Mutating a nanobody against the RNA-binding protein KhpA

The target was KhpA, an RNA-binding protein from the Terrabacteria group, and the sequence used may cover just one domain. The site combined a helical surface, the neighboring strands and nearby loops. All structures and outcomes here were computed, so however reasonable they look, none was measured.

Target sequence: MKAFVEFVVRSVATRPEAVQVEEAEEAGVRVFRIRVAPEDVGRVIGRQGQVIQAMRTILRAVAARRGERVQVELAQEQPS

Starting nanobody: QVQLQESGGGLVQPGGSLRLSCAASGSTSGIDRMGWYRQAPGKQRELVAAIDRGGTAIYADSVKGRFTISRDNAKNTVYLQMNSLKPEDTAVYYCTALDQYTLIRYWGQGTQVTVSS

Predicted structure:
Amino acid sequence: MKAFVEFVVRSVATRPEAVQVEEAEEAGVRVFRIRVAPEDVGRVIGRQGQVIQAMRTILRAVAARRGERVQVELAQEQPS
Amino acid sequence: QVQLQESGGGLVQPGGSLRLSCAASGSTSGIDRMGWYRQAPGKQRELVAAIDRGGTAIYADSVKGRFTISRDNAKNTVYLQMNSLKPEDTAVYYCTALDQYTLIRYWGQGTQVTVSS
């Protein structure tokens, strides 16, 4: 599942070298956190969310076959 | 663009209680999941509790039975009732919100909770 997210995100990013995908388990949910260069946030989301929603749909189908719950999220840098 | 404002942190004795609040403002129509993470000194940030718009809550094992998350959808506000507090609950508590369409996770600035005698 992680390699799939990495492939899609790097494929749409203008700075694929800045792409980071972290995997964690939180309260029984497998979480994929995506970090990209700020200029690539809109590309990863896609028009009306269509790119990121497509990734979530596929991951949920894969996780369901394993009896797992999954969450995909785009991490945003906090102002500081 | 979502802004999160936390309140209710402070110093409390072991066994005591605190109630945290967090209000979301800005472009909140897509916000589904809201919740709390915490970070203790020298540790990674960890999930405490989260609740979706329908009221389904999840909790970290370490807080189950002691903490209760609740939500007022009309105010876009999430609450964390923390009972039976222990020194190991000492951390900065961060409010979070997840937009269901963009899947962007937003963070508050954090509120300190200190449990000490």

Numbering runs sequentially along each chain, without an antibody scheme. The nanobody initially bound mostly through CDR3. Its Gln100 and Tyr101 made backbone hydrogen bonds to the target's Gln53, while Thr102, Leu103 and Ile104 covered a hydrophobic patch formed by the target's Ile45, Ile52, Val72 and Leu74. Nanobody residues 103 and 105 paired backbone to backbone with Leu74. In the framework, Tyr37 and Leu47 met the target's Glu26. Every mutation below was made in the nanobody, on the current lead.

Trial 1 introduced I104L and R105F in CDR3 and was predicted to bind better than the starting design. Leu104 kept the isoleucine's contacts with the target's Ile45, Leu74 and Gln76. Phe105 gave up a salt bridge to the target's Glu73 but still lay against it, and removed a positive charge from beside the target's Arg33, which may have relieved repulsion. The nanobody's own Arg33 gained a hydrogen bond to the target's Gln71, and its Tyr106 reached Gln76. Both mutations were carried forward.

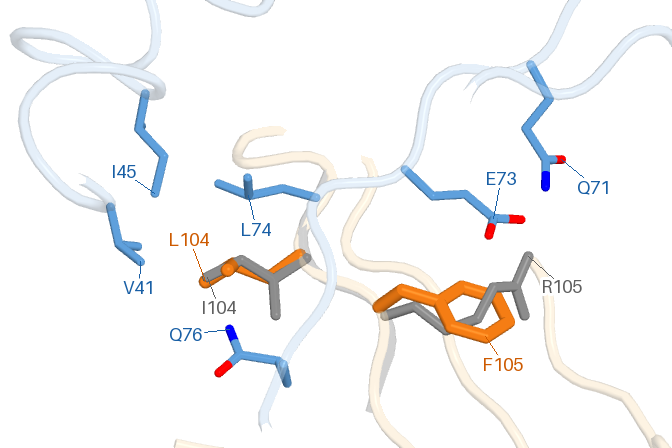
I104L and R105F near Ile45, Glu73, Leu74 and Gln76, with old side chains gray, new ones orange and target residues blue. Throughout, dashed lines are the polar contacts of just the one model drawn; some don't hold up in repeat predictions, and the text doesn't count them.

Trial 2, R33S with L104R, was predicted to bind far worse than the current lead. It gave no reliable pose, so any explanation rests on the earlier contacts. Serine in CDR1 was probably too short to reach the target's Gln71, and arginine brought a charge to the hydrophobic Ile45 and Leu74.

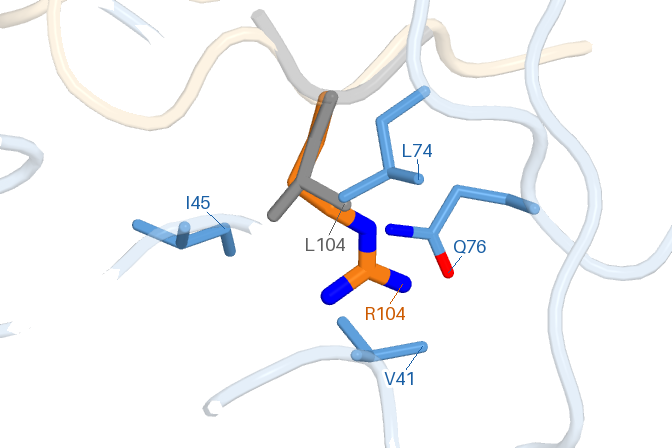
L104R laid onto the earlier pose, near the target's Val41, Ile45, Leu74 and Gln76.

With L103G and F105R, trial 3 was also predicted to bind far worse, and could not be placed with confidence. Glycine removed the side chain that had rested on the target's Ile52, Arg56 and Val72, and may have loosened the backbone pairing. Arginine restored the positive charge at 105.

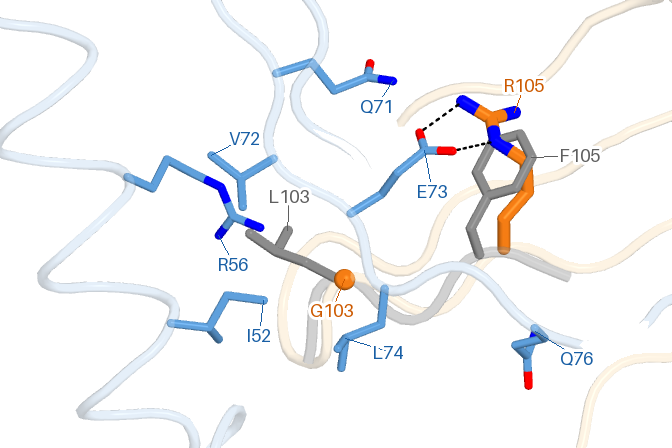
L103G and F105R with the target's Ile52, Arg56, Val72, Glu73 and Leu74.

Trial 4 combined R33H and T102N, and predicted binding was much worse, with no dependable pose. Histidine lacked arginine's reach toward the target's Gln71, while asparagine lacked the threonine methyl group that presumably suited Ile45. Either could have been responsible.

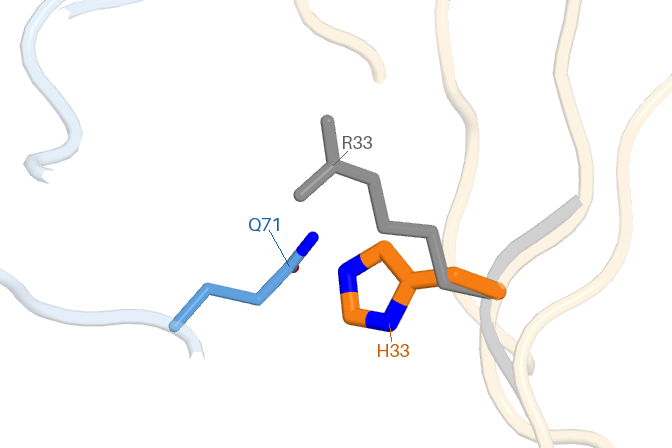
R33H overlaid on the earlier pose, beside the target's Gln71.

In trial 5, L104N alone was predicted to bind far worse, leaving the pose uncertain. Asparagine is close to leucine in size but polar, so the likely problem was an amide shedding water to sit against the target's Ile45 and Leu74.

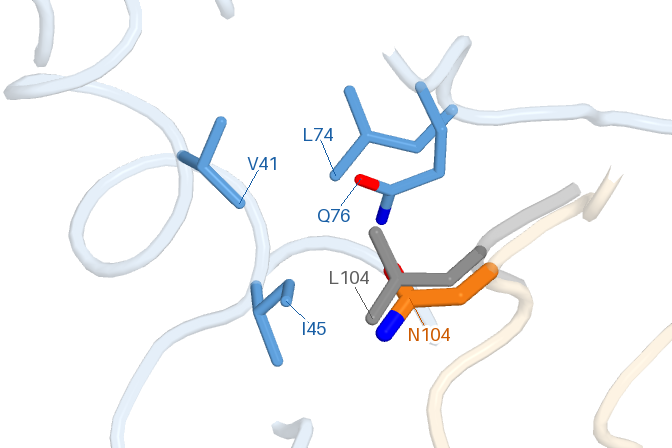
L104N laid onto the earlier pose, among the target's Val41, Ile45, Leu74 and Gln76.

Trial 6 paired L103I with F105N and was predicted to bind much worse, without a trustworthy pose. Isoleucine branches closer to the backbone and may have fitted differently against the target's Ile52 and Val72. Asparagine removed the broad ring that had covered Glu73. Their effects could not be separated.

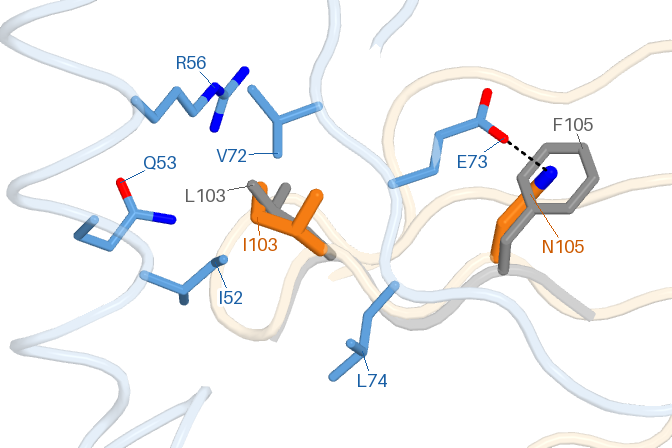
L103I and F105N near the target's Ile52, Arg56, Val72, Glu73 and Leu74.

Y101H and Y106D, in trial 7, made predicted binding far worse and yielded no convincing complex. Tyr101 had bonded to the target's Gln53 through its backbone, which histidine could in principle also do. Aspartate replaced the ring resting on the target's Gln76 with a short, charged group, perhaps the more disruptive change.

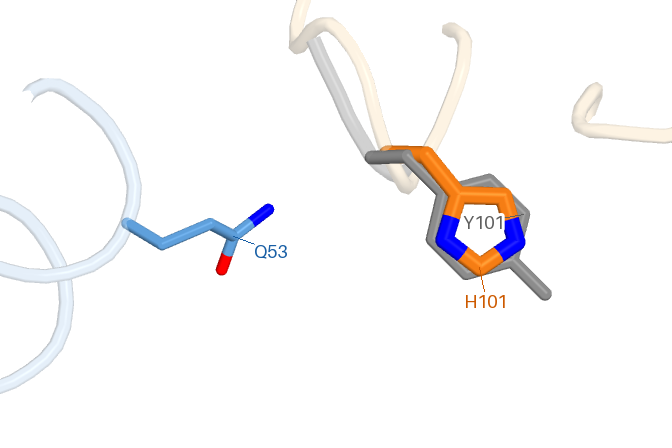
Y101H overlaid on the earlier pose, next to the target's Gln53.

Trial 8 made only L103M and was predicted to bind about as well as the current lead. Methionine kept the contacts with the target's Ile52, Arg56 and Val72 and the backbone pairing with Leu74. A flexible hydrophobic chain apparently filled the space equally well, but leucine was retained.

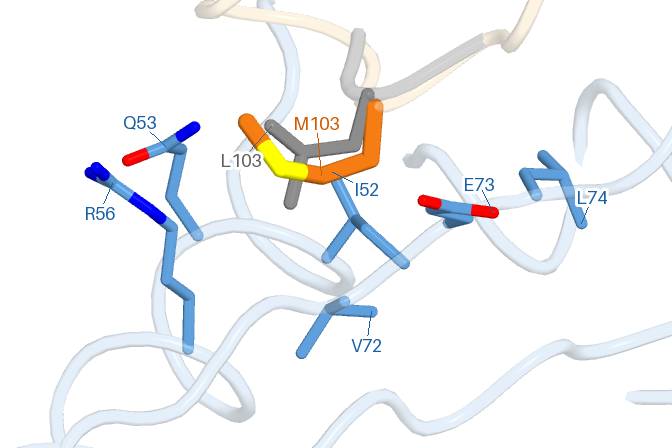
L103M with the target's Ile52, Gln53, Arg56, Val72, Glu73 and Leu74.

For trial 9, L103K plus L104Q, the prediction was far worse binding and no settled pose. Both leucines over the hydrophobic patch became polar at once, and the lysine would also have brought positive charge close to the target's Arg56.

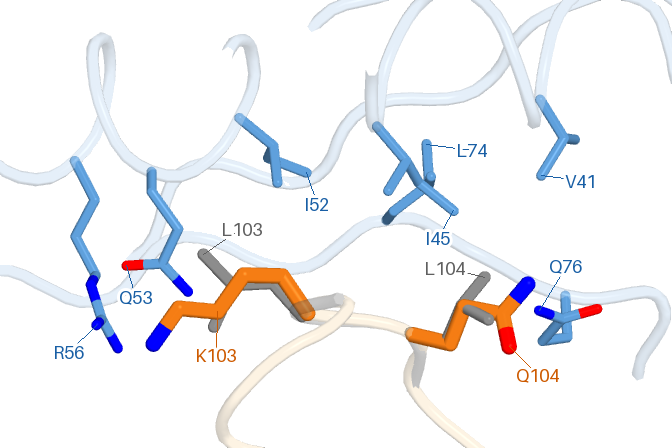
L103K and L104Q laid onto the earlier pose, near the target's Ile45, Ile52, Arg56 and Leu74.

Trial 10 introduced I58L and Y101L and was predicted to bind better. In CDR2, Ile58 had rested on the target's Ala27, whereas Leu58 only grazed Ala27 and Val29. Leu101 preserved the backbone hydrogen bond to the target's Gln53 and added contact with Gln48. That extra packing seemed the likelier source of the gain, though neither mutation was tested alone. Both joined the current lead.

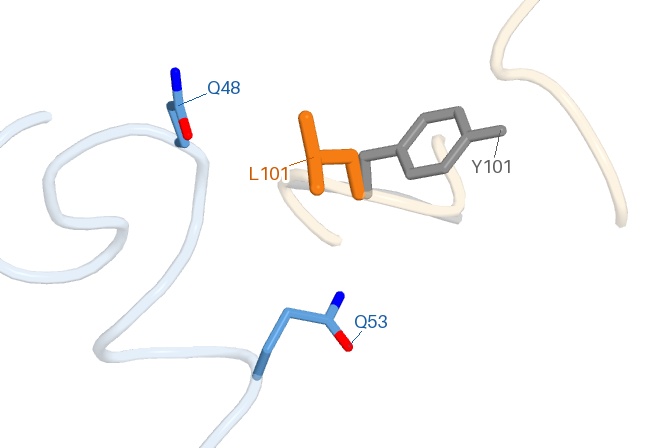
Y101L beside the target's Gln48 and Gln53.

Trial 11, carrying L101I and L103K, was predicted to bind far worse and had no credible pose. Isoleucine changed the shape facing the target's Gln48, while lysine again put a charge by Ile52 and Arg56. The lysine, shared with trial 9, was the more obvious suspect.

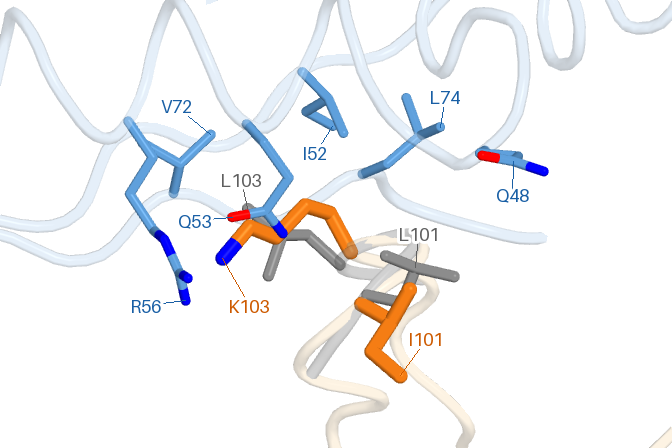
L103K and L101I overlaid on the earlier pose, near the target's Gln48, Ile52, Gln53 and Arg56.

L101P with T102N left trial 12 predicted to bind much worse, its placement unresolved. Proline restricts the backbone and has no amide hydrogen, so it may have disturbed the bond to the target's Gln53. Asparagine once more offered Ile45 a more polar neighbor.

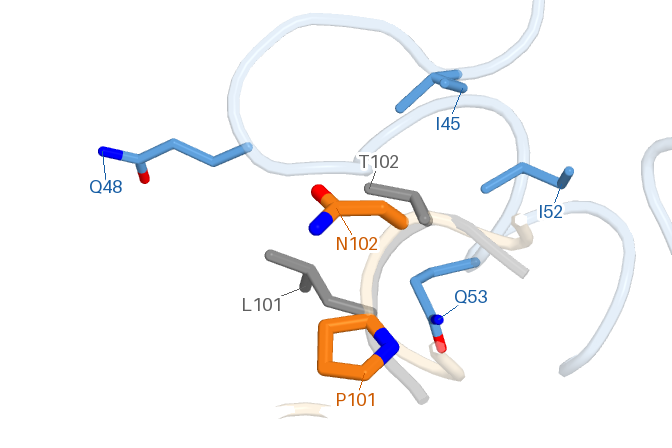
L101P and T102N laid onto the earlier pose, near the target's Ile45, Gln48, Ile52 and Gln53.

Trial 13 tested T102I and L104Y, with far worse predicted binding and no reliable pose. Both residues had touched the target's Ile45 and both grew larger, so crowding was a plausible cause despite the added hydrophobic surface.

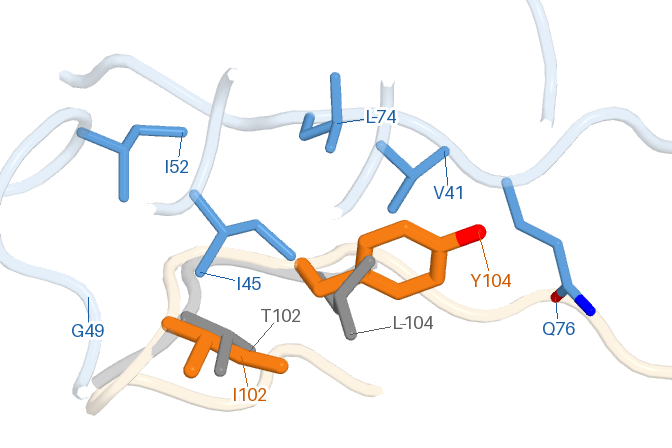
L104Y and T102I with the target's Val41, Ile45, Gly49, Ile52 and Leu74.

In trial 14, T102I and Y106N were together predicted to bind far worse, and the pose was again doubtful. Isoleucine removed the threonine hydroxyl and added bulk by the target's Ile45, while asparagine took away the ring lying against Gln76.

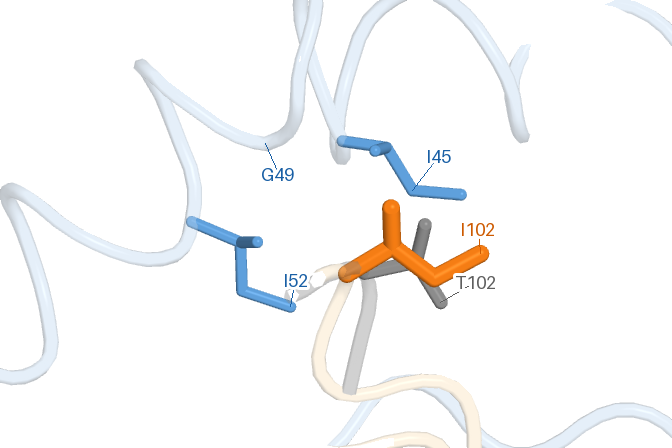
T102I beside the target's Ile45, Gly49 and Ile52.

Trial 15 made the single CDR3 mutation L98Q and was predicted to bind better. Leu98 had leaned on the target's Gln71, whereas Gln98 hydrogen-bonded to the backbone of Val72. An amide probably suited this spot because it could satisfy an exposed polar group on the strand, which leucine's side chain could not. Gln98 was carried forward.

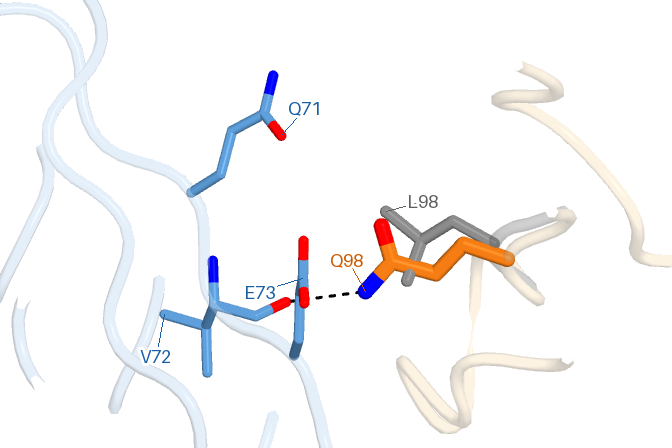
L98Q with the target's Gln71, Val72 and Glu73.

Trial 16 combined T102I with Y106G and was predicted to bind far worse, giving no dependable pose. Glycine left no side chain to meet the target's Gln76. Isoleucine near Ile45 had now accompanied a large predicted loss with several different partners, which cast suspicion on it without isolating it.

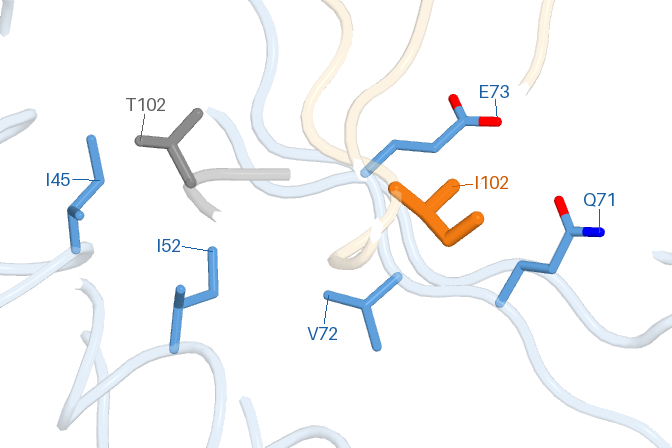
T102I overlaid on the earlier pose, with the target's Ile45, Ile52 and Val72.

Q98Y, alone in trial 17, made predicted binding far worse, and the nanobody could not be positioned with confidence. Tyrosine's rigid ring probably could not reproduce glutamine's bond to the target's Val72 backbone. Since leucine had been tolerated without that bond, excess bulk may also have mattered.

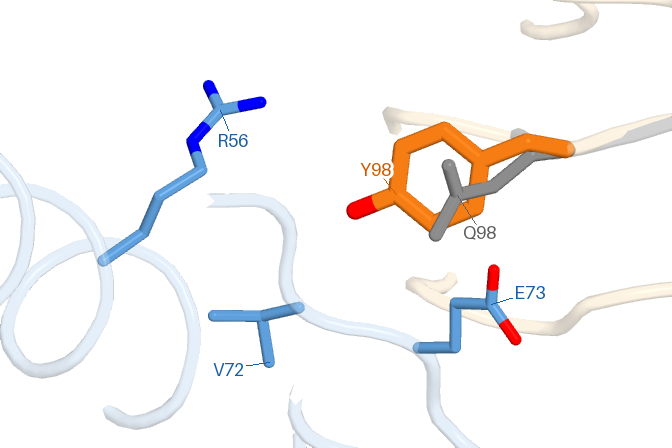
Q98Y laid onto the earlier pose, near the target's Arg56, Val72 and Glu73.

Trial 18, L58M with L103V, was predicted to bind worse. Met58 rested on the target's Ala27, replacing light contacts with Ala27, Val29 and Arg69. Val103 kept the leucine's partners and added the target's Glu73, and the nanobody's Gln100 gained a backbone hydrogen bond to Arg56. However, the nanobody's Arg33 lost a salt bridge it had been making with Glu73. That loss, or looser filling by the smaller valine, may have outweighed the additions.

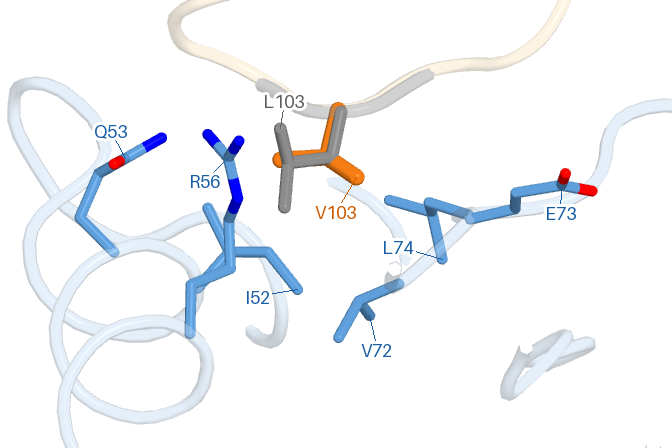
L103V with the target's Ile52, Gln53, Arg56, Val72, Glu73 and Leu74.

With L103Y and Y106H, trial 19 was predicted to bind far worse. Tyr103 kept the earlier contacts and added hydrogen bonds to the target's Gln53 and Arg56, while His106 traded packing against Gln76 for a hydrogen bond. The salt bridge between the nanobody's Arg33 and the target's Glu73 again disappeared, but the contacts did not fully explain so large a drop.

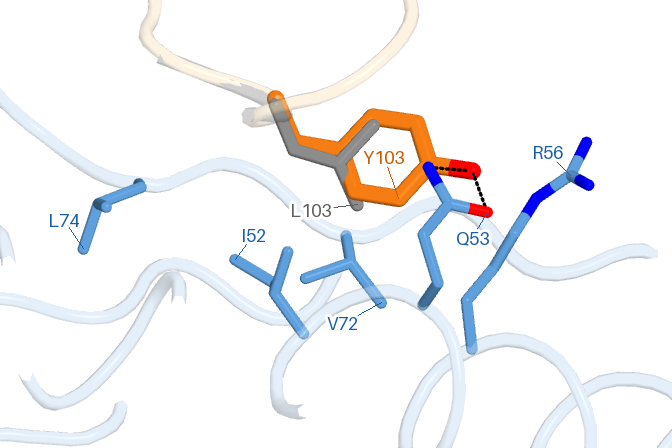
L103Y with the target's Ile52, Gln53, Arg56, Val72 and Leu74.

The best design overall came from trial 15 and carried I58L, L98Q, Y101L, I104L and R105F. It was predicted to bind far better than the starting nanobody, with a confidently modelled interface.

Final nanobody: QVQLQESGGGLVQPGGSLRLSCAASGSTSGIDRMGWYRQAPGKQRELVAAIDRGGTALYADSVKGRFTISRDNAKNTVYLQMNSLKPEDTAVYYCTAQDQLTLLFYWGQGTQVTVSS

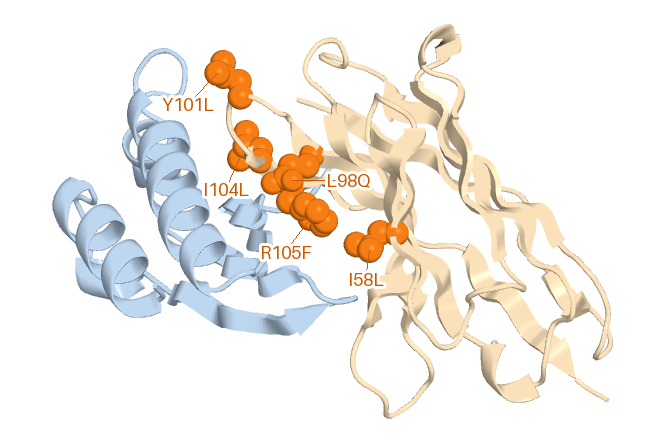
The whole final complex, with the target pale blue, the nanobody pale orange and side chains that differ from the start as orange spheres.

Against this target, the predictions favored a CDR3 that paired its backbone with Leu74 and covered the hydrophobic patch with medium-sized nonpolar side chains. That meant leucine or methionine at nanobody position 103, against the target's Ile52, Arg56 and Val72, and leucine at 104, against Ile45 and Leu74. Glutamine at 98 supplied a hydrogen bond to the target's Val72 backbone and was the only gain traced to a single mutation.

Around that core, on evidence from paired mutations, the predictions favored leucine at 101 against the target's Gln48 and Gly49, a small threonine at 102 by Ile45, and aromatic rings at 105 and 106 over Glu73 and Gln76. They also favored keeping the nanobody's Arg33, which reached the target's Gln71 and Glu73. Position 58 made only light contact, and its preference remained unclear.

The clearest things to avoid were asparagine at 104 and tyrosine at 98, each predicted to be very costly alone. Designs with charge, glycine or a large ring over the hydrophobic patch also fared badly, as did all those replacing Thr102 or Tyr106, though always alongside another mutation. Extra hydrogen bonds did not by themselves ensure better predicted binding.